A binder at this site on a DUF2442 domain-containing protein, from an unclassified Flavobacterium, faces a mixed chemical problem. Greasy isoleucines lie among lysines and polar groups on a surface built from helix, strand and loop. The hydrocarbon needs covering without stranding the charges beside it. All structures and binding outcomes described here are computed predictions, not measurements.

The target sequence is: MLLKVNKILGISAFAVLCEMNNGAKRKIEILPLLTNHKHLKGIEKLKIKSVFNQVSIGLMGELYWKNIIISKSAEILDYDISPEFIYYNGVPID

The starting binder, a 121-residue nanobody, is: QVQLVESGGRLVQTGGSLRLSCAASGDISNILLLGWFRQAPGKEREFVAAIDVDDGDTYYADSVAGRFTISRDNAKNTVALQMNSLKPEDTAIYYCAAIVDLPGDRLTMYWGQGTQVTVSS

Predicted complex (target, then binder):
């Protein structure tokens, strides 16, 4: 089964609560991930609550934040997180 | 809201030089990056050069590296593009662009209306 985020159940203190298409529920903490991506220009925008709260589900079932990253050719890009990462690294919630 | 006004586009001969200027106004305190794009007839708009407002790092497309220089006057929020060794393939409308980080919002991009550069053989 190809994993997808089915819906966002809520947002809490820079974590996203997700229901996966296999019925699993996960809380994924985002701020620790940003230390692995601090080389991405613009990533600090995710530390702003009003920006963080704009998280969405993409066409491939990923979580994404629109218009966060600046490329080296001055393009504005999205930041996204795969459904697989959410499922295996998120904290199960009941 | 950011407004960008370009100036300096004109007709020049191959091998010539030209300096473009762009003045930013409005909500300019949150500009992260200023730069230039261009669009030749029948082609998609392409990146030319950019400067990071914070650290001053510059970025260039391969097609202009070594011939074009971007610079910024922090006091006036202006950016300039010095274009040397101009070729007919540099003919395009040149657009000033700004990437803006408004507090509590996502990144957005603002564009000028463009200035025409024509390089004749």
């Amino acid at each position: 089964m190809l994993l997808k985020v089915n819906k966002i159940l809520g947002i809490s203190a820079f974590a996203v609560l997700c229901e996966m298409n296999n019925g699993a529920k996960r809380k994924i903490e985002i701020l620790p991930l940003l230390t692995n991506h601090k080389h991405l220009k613009g990533i600090e925008k995710l530390k702003i609550k009003s920006v963080f709260n704009q998280v969405s589900i993409g066409l491939m079932g990923e979580l994404y934040w629109k218009n966060i990253i600046i490329s080296k050719s001055a393009e504005i890009l999205d930041y996204d997180i795969s459904p697989e990462f959410i499922y295996y690294n998120g904290v199960p919630i009941d | 809201q950011v407004q960008l006004v370009e100036s300096g586009g004109r007709l020049v001969q191959t091998g010539g030089s030209l300096r473009l200027s762009c003045a930013a106004s409005g909500d300019i305190s949150n500009i992260l990056l200023l730069g230039w794009f261009r669009q030749a007839p029948g082609k998609e708009r392409e990146f030319v050069a950019a400067i990071d407002v914070d650290d001053g790092d510059t970025y260039y497309a391969d097609s202009v590296a070594g011939r074009f220089t971007i610079s910024r006057d922090n006091a006036k929020n202006t950016v300039a593009l010095q274009m040397n060794s101009l070729k007919p393939e540099d003919t395009a409308i040149y657009y000033c662009a700004a990437i803006v980080d408004l507090p509590g919002d996502r990144l957005t991009m603002y564009w000028g209306q463009g200035t025409q550069v024509t390089v004749s053989s």

Numbering runs sequentially along each chain, not by an antibody scheme. The binder's CDR3 loop supplies most of the starting contacts. Its Ile99 and Leu107 cover the target's Ile70 and Ile76, while its Asp101, and Asp52 in CDR2, pair with the target's Lys45 and Lys41 respectively. Each variant changes the binder and is compared with the best design so far.

## Proline at 105

With proline in place of Asp105 in CDR3, computed binding goes down. The aspartate's backbone hydrogen-bonds to the target's Lys45, whereas the variant has no reliable placement. Losing a negative charge near lysine, or altering the loop's shape, could be responsible.

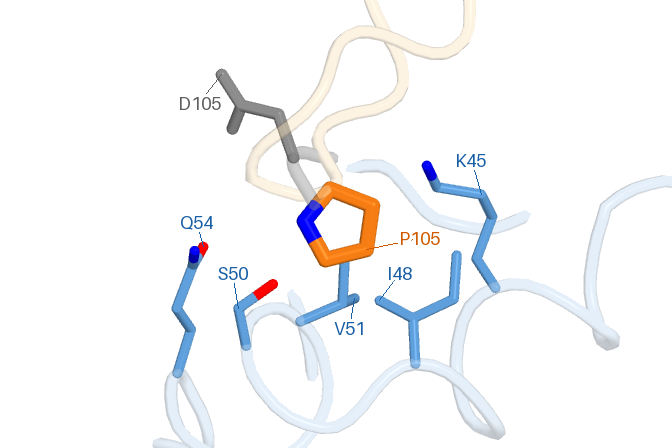
Proline (orange) in place of Asp105 (gray), overlaid on the earlier pose near target Lys45, Ser50 and Val51 (blue). Only one of the repeated predictions is pictured each time, with dashes for its possible hydrogen bonds; the text follows the consensus of the predictions, so the two can differ.

## Tyrosine at 105

Tyrosine in place of Asp105 has a negative predicted effect. No trustworthy complex emerges, so the fate of the bond to the target's Lys45 is unknown. Tyrosine lacks proline's backbone constraint, which suggests that the aspartate itself is useful.

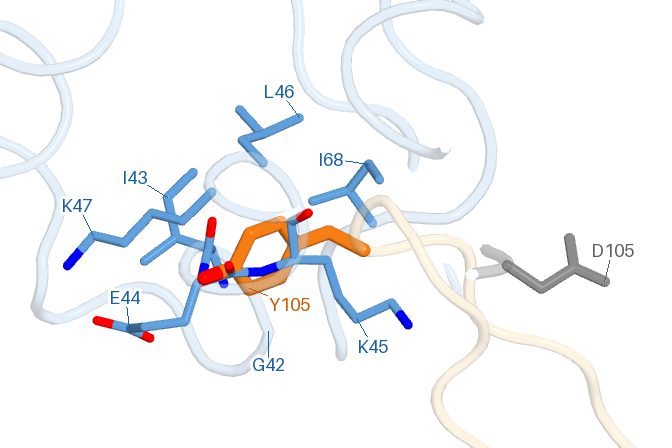
Tyrosine in place of Asp105, overlaid on the earlier pose near target Glu44, Lys45 and Leu46.

## Tryptophan at 102, lysine at 106

Tryptophan in place of Leu102 and lysine in place of Arg106 together send computed binding down. Originally, the backbone of Leu102 bonds to the target's Lys45, and Arg106 hydrogen-bonds to its Gln54 while lying against Gln54 and Lys66. Lysine keeps the charge but lacks arginine's flat, multi-donor tip. The variant's pose is uncertain, and either change could be at fault.

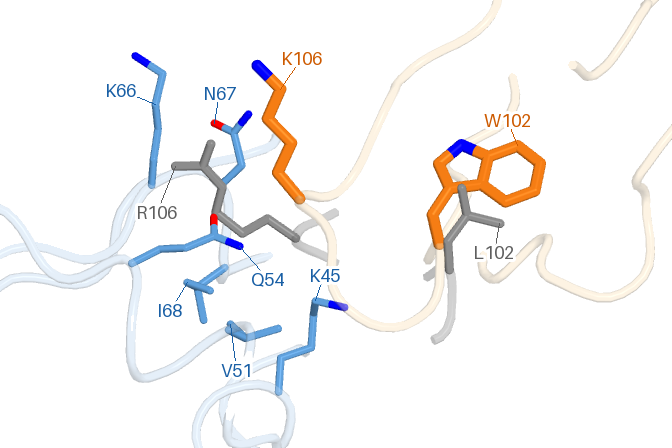
Tryptophan in place of Leu102 and lysine in place of Arg106, with target Lys45, Gln54 and Lys66.

## Tyrosines at 107 and 108

The predicted effect of tyrosine in place of both Leu107 and Thr108 is negative. Leu107 nestles among the target's Lys45, Ile68, Ile70 and Ile76 and pairs backbones with its Asn67; Thr108 only grazes Ile76. Two rings may crowd this strand surface, though no dependable pose shows it.

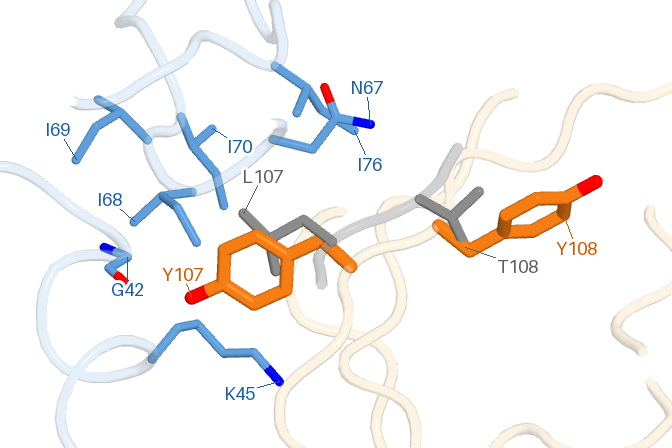
Tyrosines in place of Leu107 and Thr108, overlaid on the earlier pose near target Ile68, Ile70 and Ile76.

## Phenylalanine at 102, asparagine at 105

Computed binding goes down with phenylalanine in place of Leu102 and asparagine in place of Asp105. Both original residues bond to the target's Lys45 through their backbones, and the variant cannot be placed with confidence. Asparagine keeps aspartate's shape without its charge, which fits a role for that charge, but the accompanying ring could equally explain the loss.

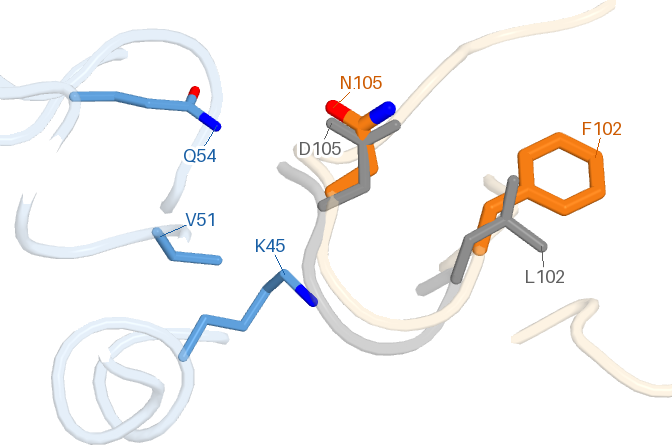
Phenylalanine in place of Leu102 and asparagine in place of Asp105, with target Lys45, Val51 and Gln54.

## Arginine at 59

Arginine in place of Tyr59 in CDR2 has a negative predicted effect. The tyrosine brushes the target's Lys41 and Lys72, and the variant finds no convincing position. Repulsion between arginine and these lysines is a plausible cause.

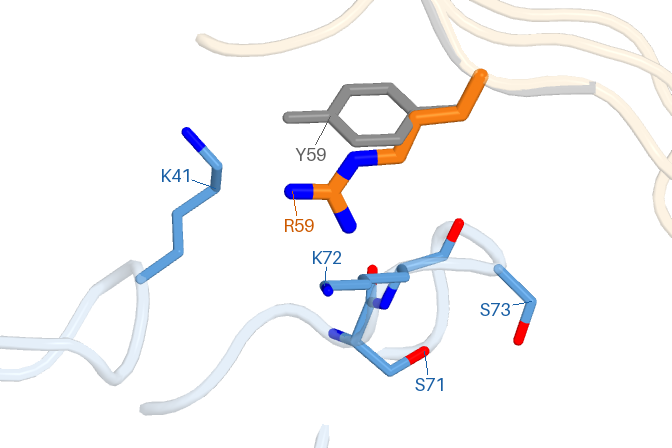
Arginine in place of Tyr59, overlaid on the earlier pose near target Lys41 and Lys72.

## Valine at 33, lysine at 109

With valine in place of Leu33 in CDR1 and lysine in place of Met109 in CDR3, computed binding goes up. Both old side chains only skim the target. Val33 now rests on the target's Lys41 and Ile70, while Lys109 forms a salt bridge with its Glu75 and a hydrogen bond to the backbone of Ala74.

The binder's Asp54 also gains a salt bridge to that Lys41, and Asp101 loses its packing on the target's Lys45. Closer fit and better charge pairing may both contribute. The two changes are carried forward together.

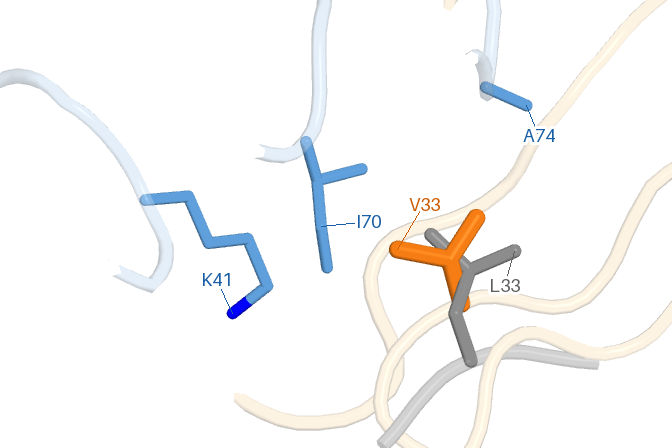
Valine in place of Leu33, with target Lys41, Ile70 and Ala74.

## Isoleucine at 32, threonine at 107

Isoleucine in place of Leu32, combined with threonine in place of Leu107, has a strongly negative predicted effect. Both leucines lean on the target's Ile70, and the variant has no credible pose. The replacements branch closer to the backbone, and threonine is shorter and polar, so either may cover the isoleucine patch less well.

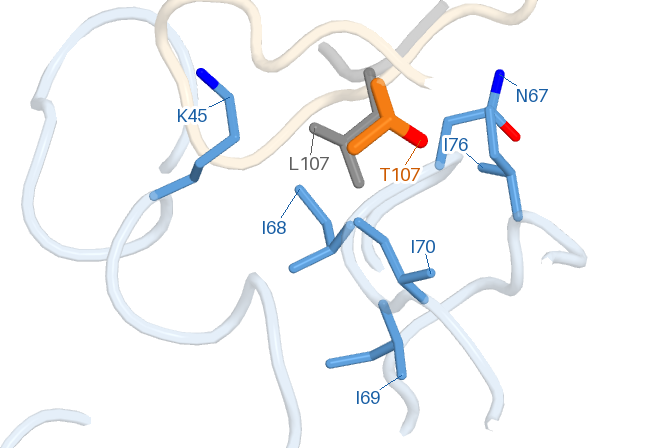
Threonine in place of Leu107, overlaid on the earlier pose near target Ile68, Ile70 and Ile76.

## Methionine at 107

Methionine in place of Leu107 sends computed binding sharply down. Leucine's seat on the target's Ile68, Ile70 and Ile76 gives way to an unresolved placement. Since methionine is also hydrophobic and similar in size, this single change suggests that leucine's compact, branched shape matters.

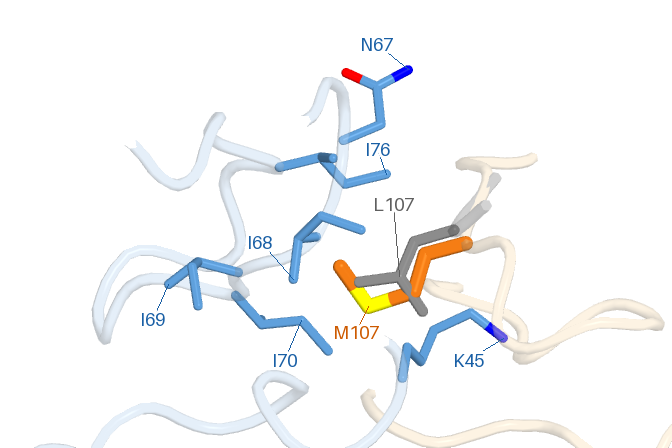
Methionine in place of Leu107, overlaid on the earlier pose near target Ile68, Ile70 and Ile76.

## Phenylalanine at 101

For phenylalanine in place of Asp101, the predicted effect is positive. The salt bridge to the target's Lys45 is exchanged for packing against Lys45 and Ile48. The binder's Asp105 trades its bond to that lysine for contacts with the target's Ser50 and Val51.

A lysine offers a hydrocarbon stem as well as a charge, and covering it alongside an isoleucine may be worth more than an ion pair competing with water. Phe101 is kept.

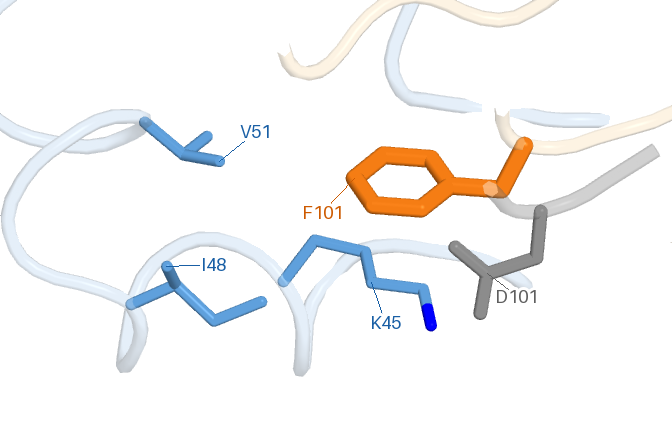
Phenylalanine in place of Asp101, with target Lys45, Ile48 and Val51.

## Phenylalanine at 104

Computed binding goes up with phenylalanine in place of Gly104. Like the glycine, the new residue makes only glancing contact with the target's Gln54. However, the binder's Pro103 gains a backbone hydrogen bond to that glutamine, and Arg106 settles against the target's Gln54 and Asn67, while Asp105 leaves Ser50 and Val51. The benefit seems indirect, perhaps from a reshaped loop. Phe104 joins the best design so far.

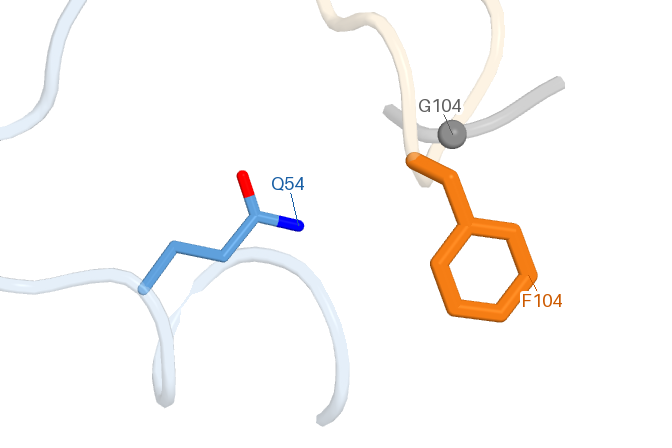
Phenylalanine in place of Gly104, with target Gln54.

## Alanine at 99, phenylalanine at 107

Alanine in place of Ile99 and phenylalanine in place of Leu107 bring computed binding far down. The original pair share the target's Ile70 and Ile76, with Ile99 also covering Ala74. The variant's position is indeterminate. Shrinking one side chain while enlarging the other probably fails to reproduce their joint shape.

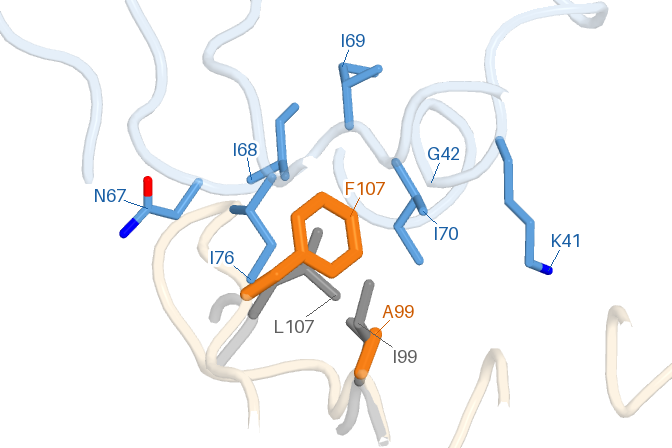
Alanine in place of Ile99 and phenylalanine in place of Leu107, overlaid on the earlier pose near target Ile68, Ile70 and Ile76.

## Tyrosine at 107

The predicted effect of tyrosine in place of Leu107 alone is strongly negative. The ring still lies on the target's isoleucines and hydrogen-bonds to the backbone of Ile68, but leucine's backbone pairing with Asn67 disappears. The binder's Val33, Phe47 and Phe101 lose packing on the target's Ile70, Ala74 and Ile48 respectively. Despite some new contacts from Asp105, a side chain of the wrong shape here appears to unsettle the wider interface.

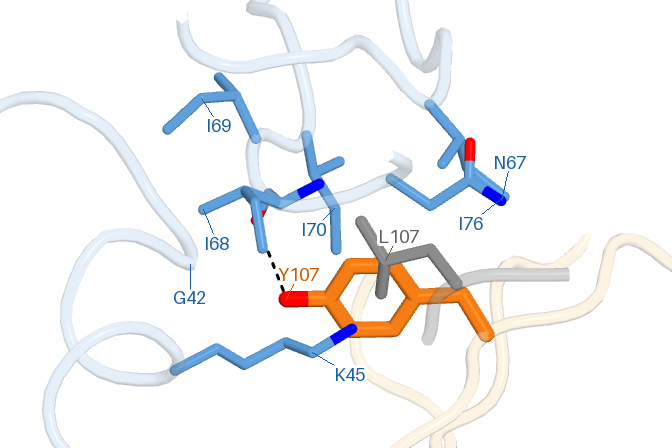
Tyrosine in place of Leu107, with target Asn67, Ile68, Ile70 and Ile76.

## Aspartate at 101, glycine at 106

With aspartate in place of Phe101 and glycine in place of Arg106, computed binding goes down. A salt bridge to the target's Lys45 replaces the ring's packing on Lys45, Ile48 and Val51. Glycine keeps none of arginine's hold on the target's Gln54, Lys66 and Asn67, and the binder's Pro103 and Leu107 lose their backbone hydrogen bonds. The restored ion pair apparently cannot offset these combined losses.

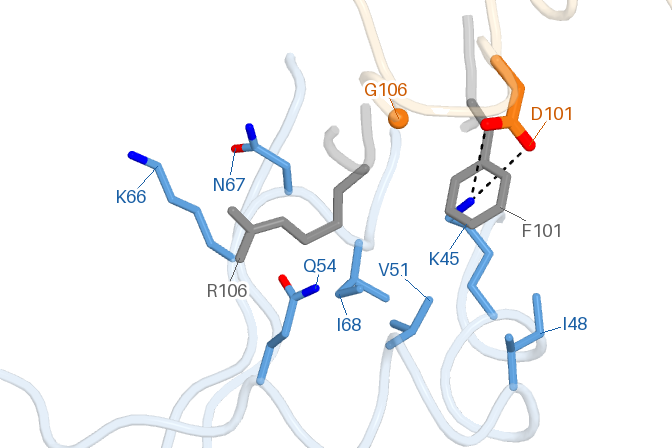
Aspartate in place of Phe101 and glycine in place of Arg106, with target Lys45, Ile48, Gln54 and Lys66.

## Tryptophan at 59, tyrosine at 106

Tryptophan in place of Tyr59, together with tyrosine in place of Arg106, has a large negative predicted effect. Tyr59 by now rests on the target's Lys72; tryptophan keeps that contact and adds packing on Lys41 and a hydrogen bond to the Lys72 backbone. Tyr106, however, loses arginine's bond to the target's Gln54 and scarcely reaches Lys66 and Asn67. The binder's Leu32 and Val33 also lose packing. Removing arginine is a likely cost, though tryptophan may displace its neighbors too.

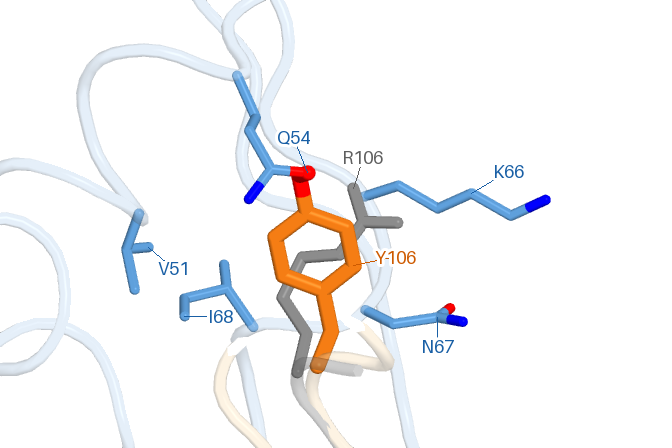
Tyrosine in place of Arg106, with target Gln54, Lys66 and Asn67.

## Glycine at 103, lysine at 108

Glycine in place of Pro103 and lysine in place of Thr108 send computed binding up. The backbone hydrogen bond to the target's Gln54 passes from Pro103 to the binder's Phe104, which now also packs against that glutamine. Gly103 just brushes the target's Val51, and Lys108, like threonine, only grazes its Ile76. Glycine's flexibility may let the neighboring ring settle, but neither change is tested alone. Both are carried forward.

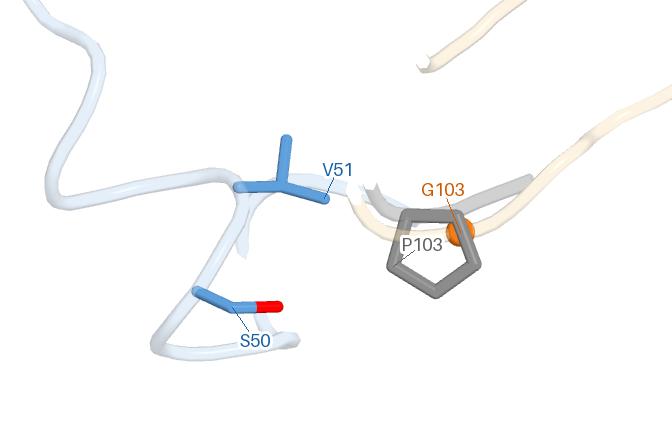
Glycine in place of Pro103, with target Ser50 and Val51.

## Isoleucine at 52, glycine at 108

Computed binding goes steeply down with isoleucine in place of Asp52 and glycine in place of Lys108. Asp52 packs against the target's Lys41 and pairs with its charge, whereas Lys108 hardly meets the target. No reliable complex is predicted. Losing the salt bridge is the more obvious explanation, although glycine could also loosen CDR3.

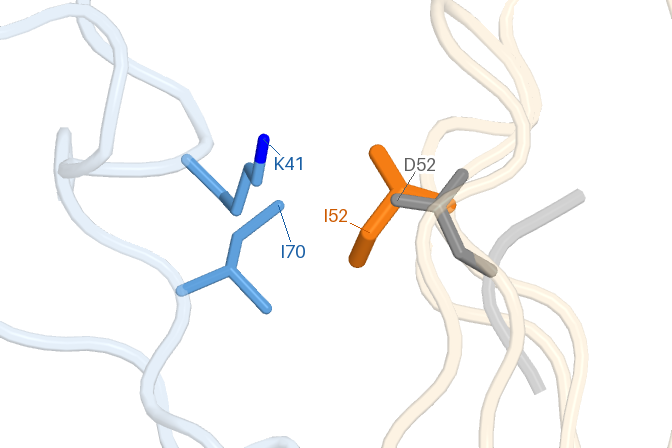
Isoleucine in place of Asp52, with target Lys41 and Ile70.

## Aspartate at 101

Aspartate in place of Phe101, on its own, has a strongly negative predicted effect. The ring covering the target's Lys45, Ile48 and Val51 is gone, and the variant has no well-defined pose. This supports the inference that the helical patch prefers hydrophobic cover to a carboxylate.

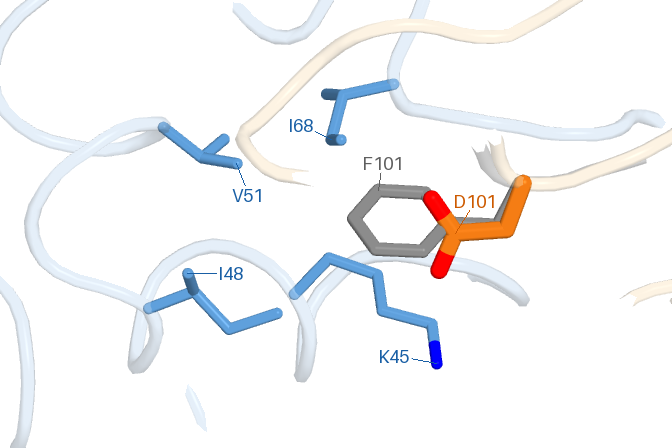
Aspartate in place of Phe101, overlaid on the earlier pose near target Lys45, Ile48 and Val51.

## What this target wants

The best design overall carries Val33, Phe101, Gly103, Phe104, Lys108 and Lys109. Its predicted binding is far better than that of the start, and its interface is modelled with confidence.

Its sequence is: QVQLVESGGRLVQTGGSLRLSCAASGDISNILVLGWFRQAPGKEREFVAAIDVDDGDTYYADSVAGRFTISRDNAKNTVALQMNSLKPEDTAIYYCAAIVFLGFDRLKKYWGQGTQVTVSS

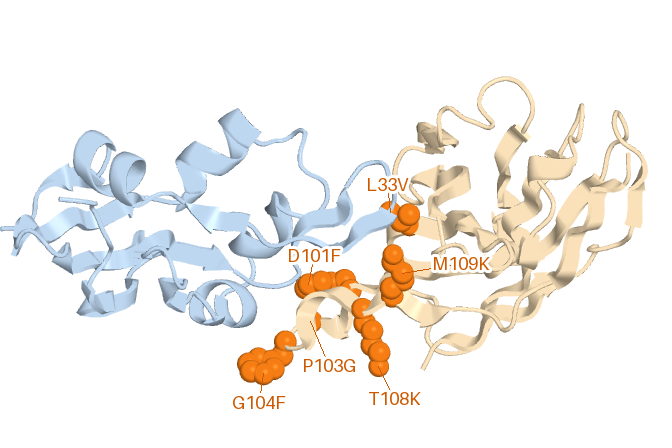
The final complex, with the target pale blue, the binder pale orange and the side chains that differ from the start as orange spheres.

The predictions favor an aliphatic center, with binder Leu107 and Ile99 on the target's strand isoleucines and Leu32 and Val33 also meeting Ile70. The framework's Phe37 and Phe47 cover the target's Ala74. Position 107 appears especially selective, since even methionine is strongly disfavored.

Around that center, they favor phenylalanine at binder position 101 against the target's Lys45, Ile48 and Val51, and Phe104, preceded by glycine, against its Gln54. Charges appear most useful where they have specific partners: binder Asp52 and Asp54 with target Lys41, binder Lys109 with target Glu75, and binder Arg106 hydrogen-bonded to target Gln54 and the Lys66 backbone.

The predictions argue against replacing the binder's Leu107, putting arginine at 59 beside two target lysines, or returning aspartate to 101. Replacing Asp105 is disfavored in the starting design, and the case for keeping Asp52, Ile99 and Arg106 rests on paired changes. Each target lysine is best judged by its surroundings: here the modelled interface favors acidic partners for Lys41 and an aromatic ring for Lys45.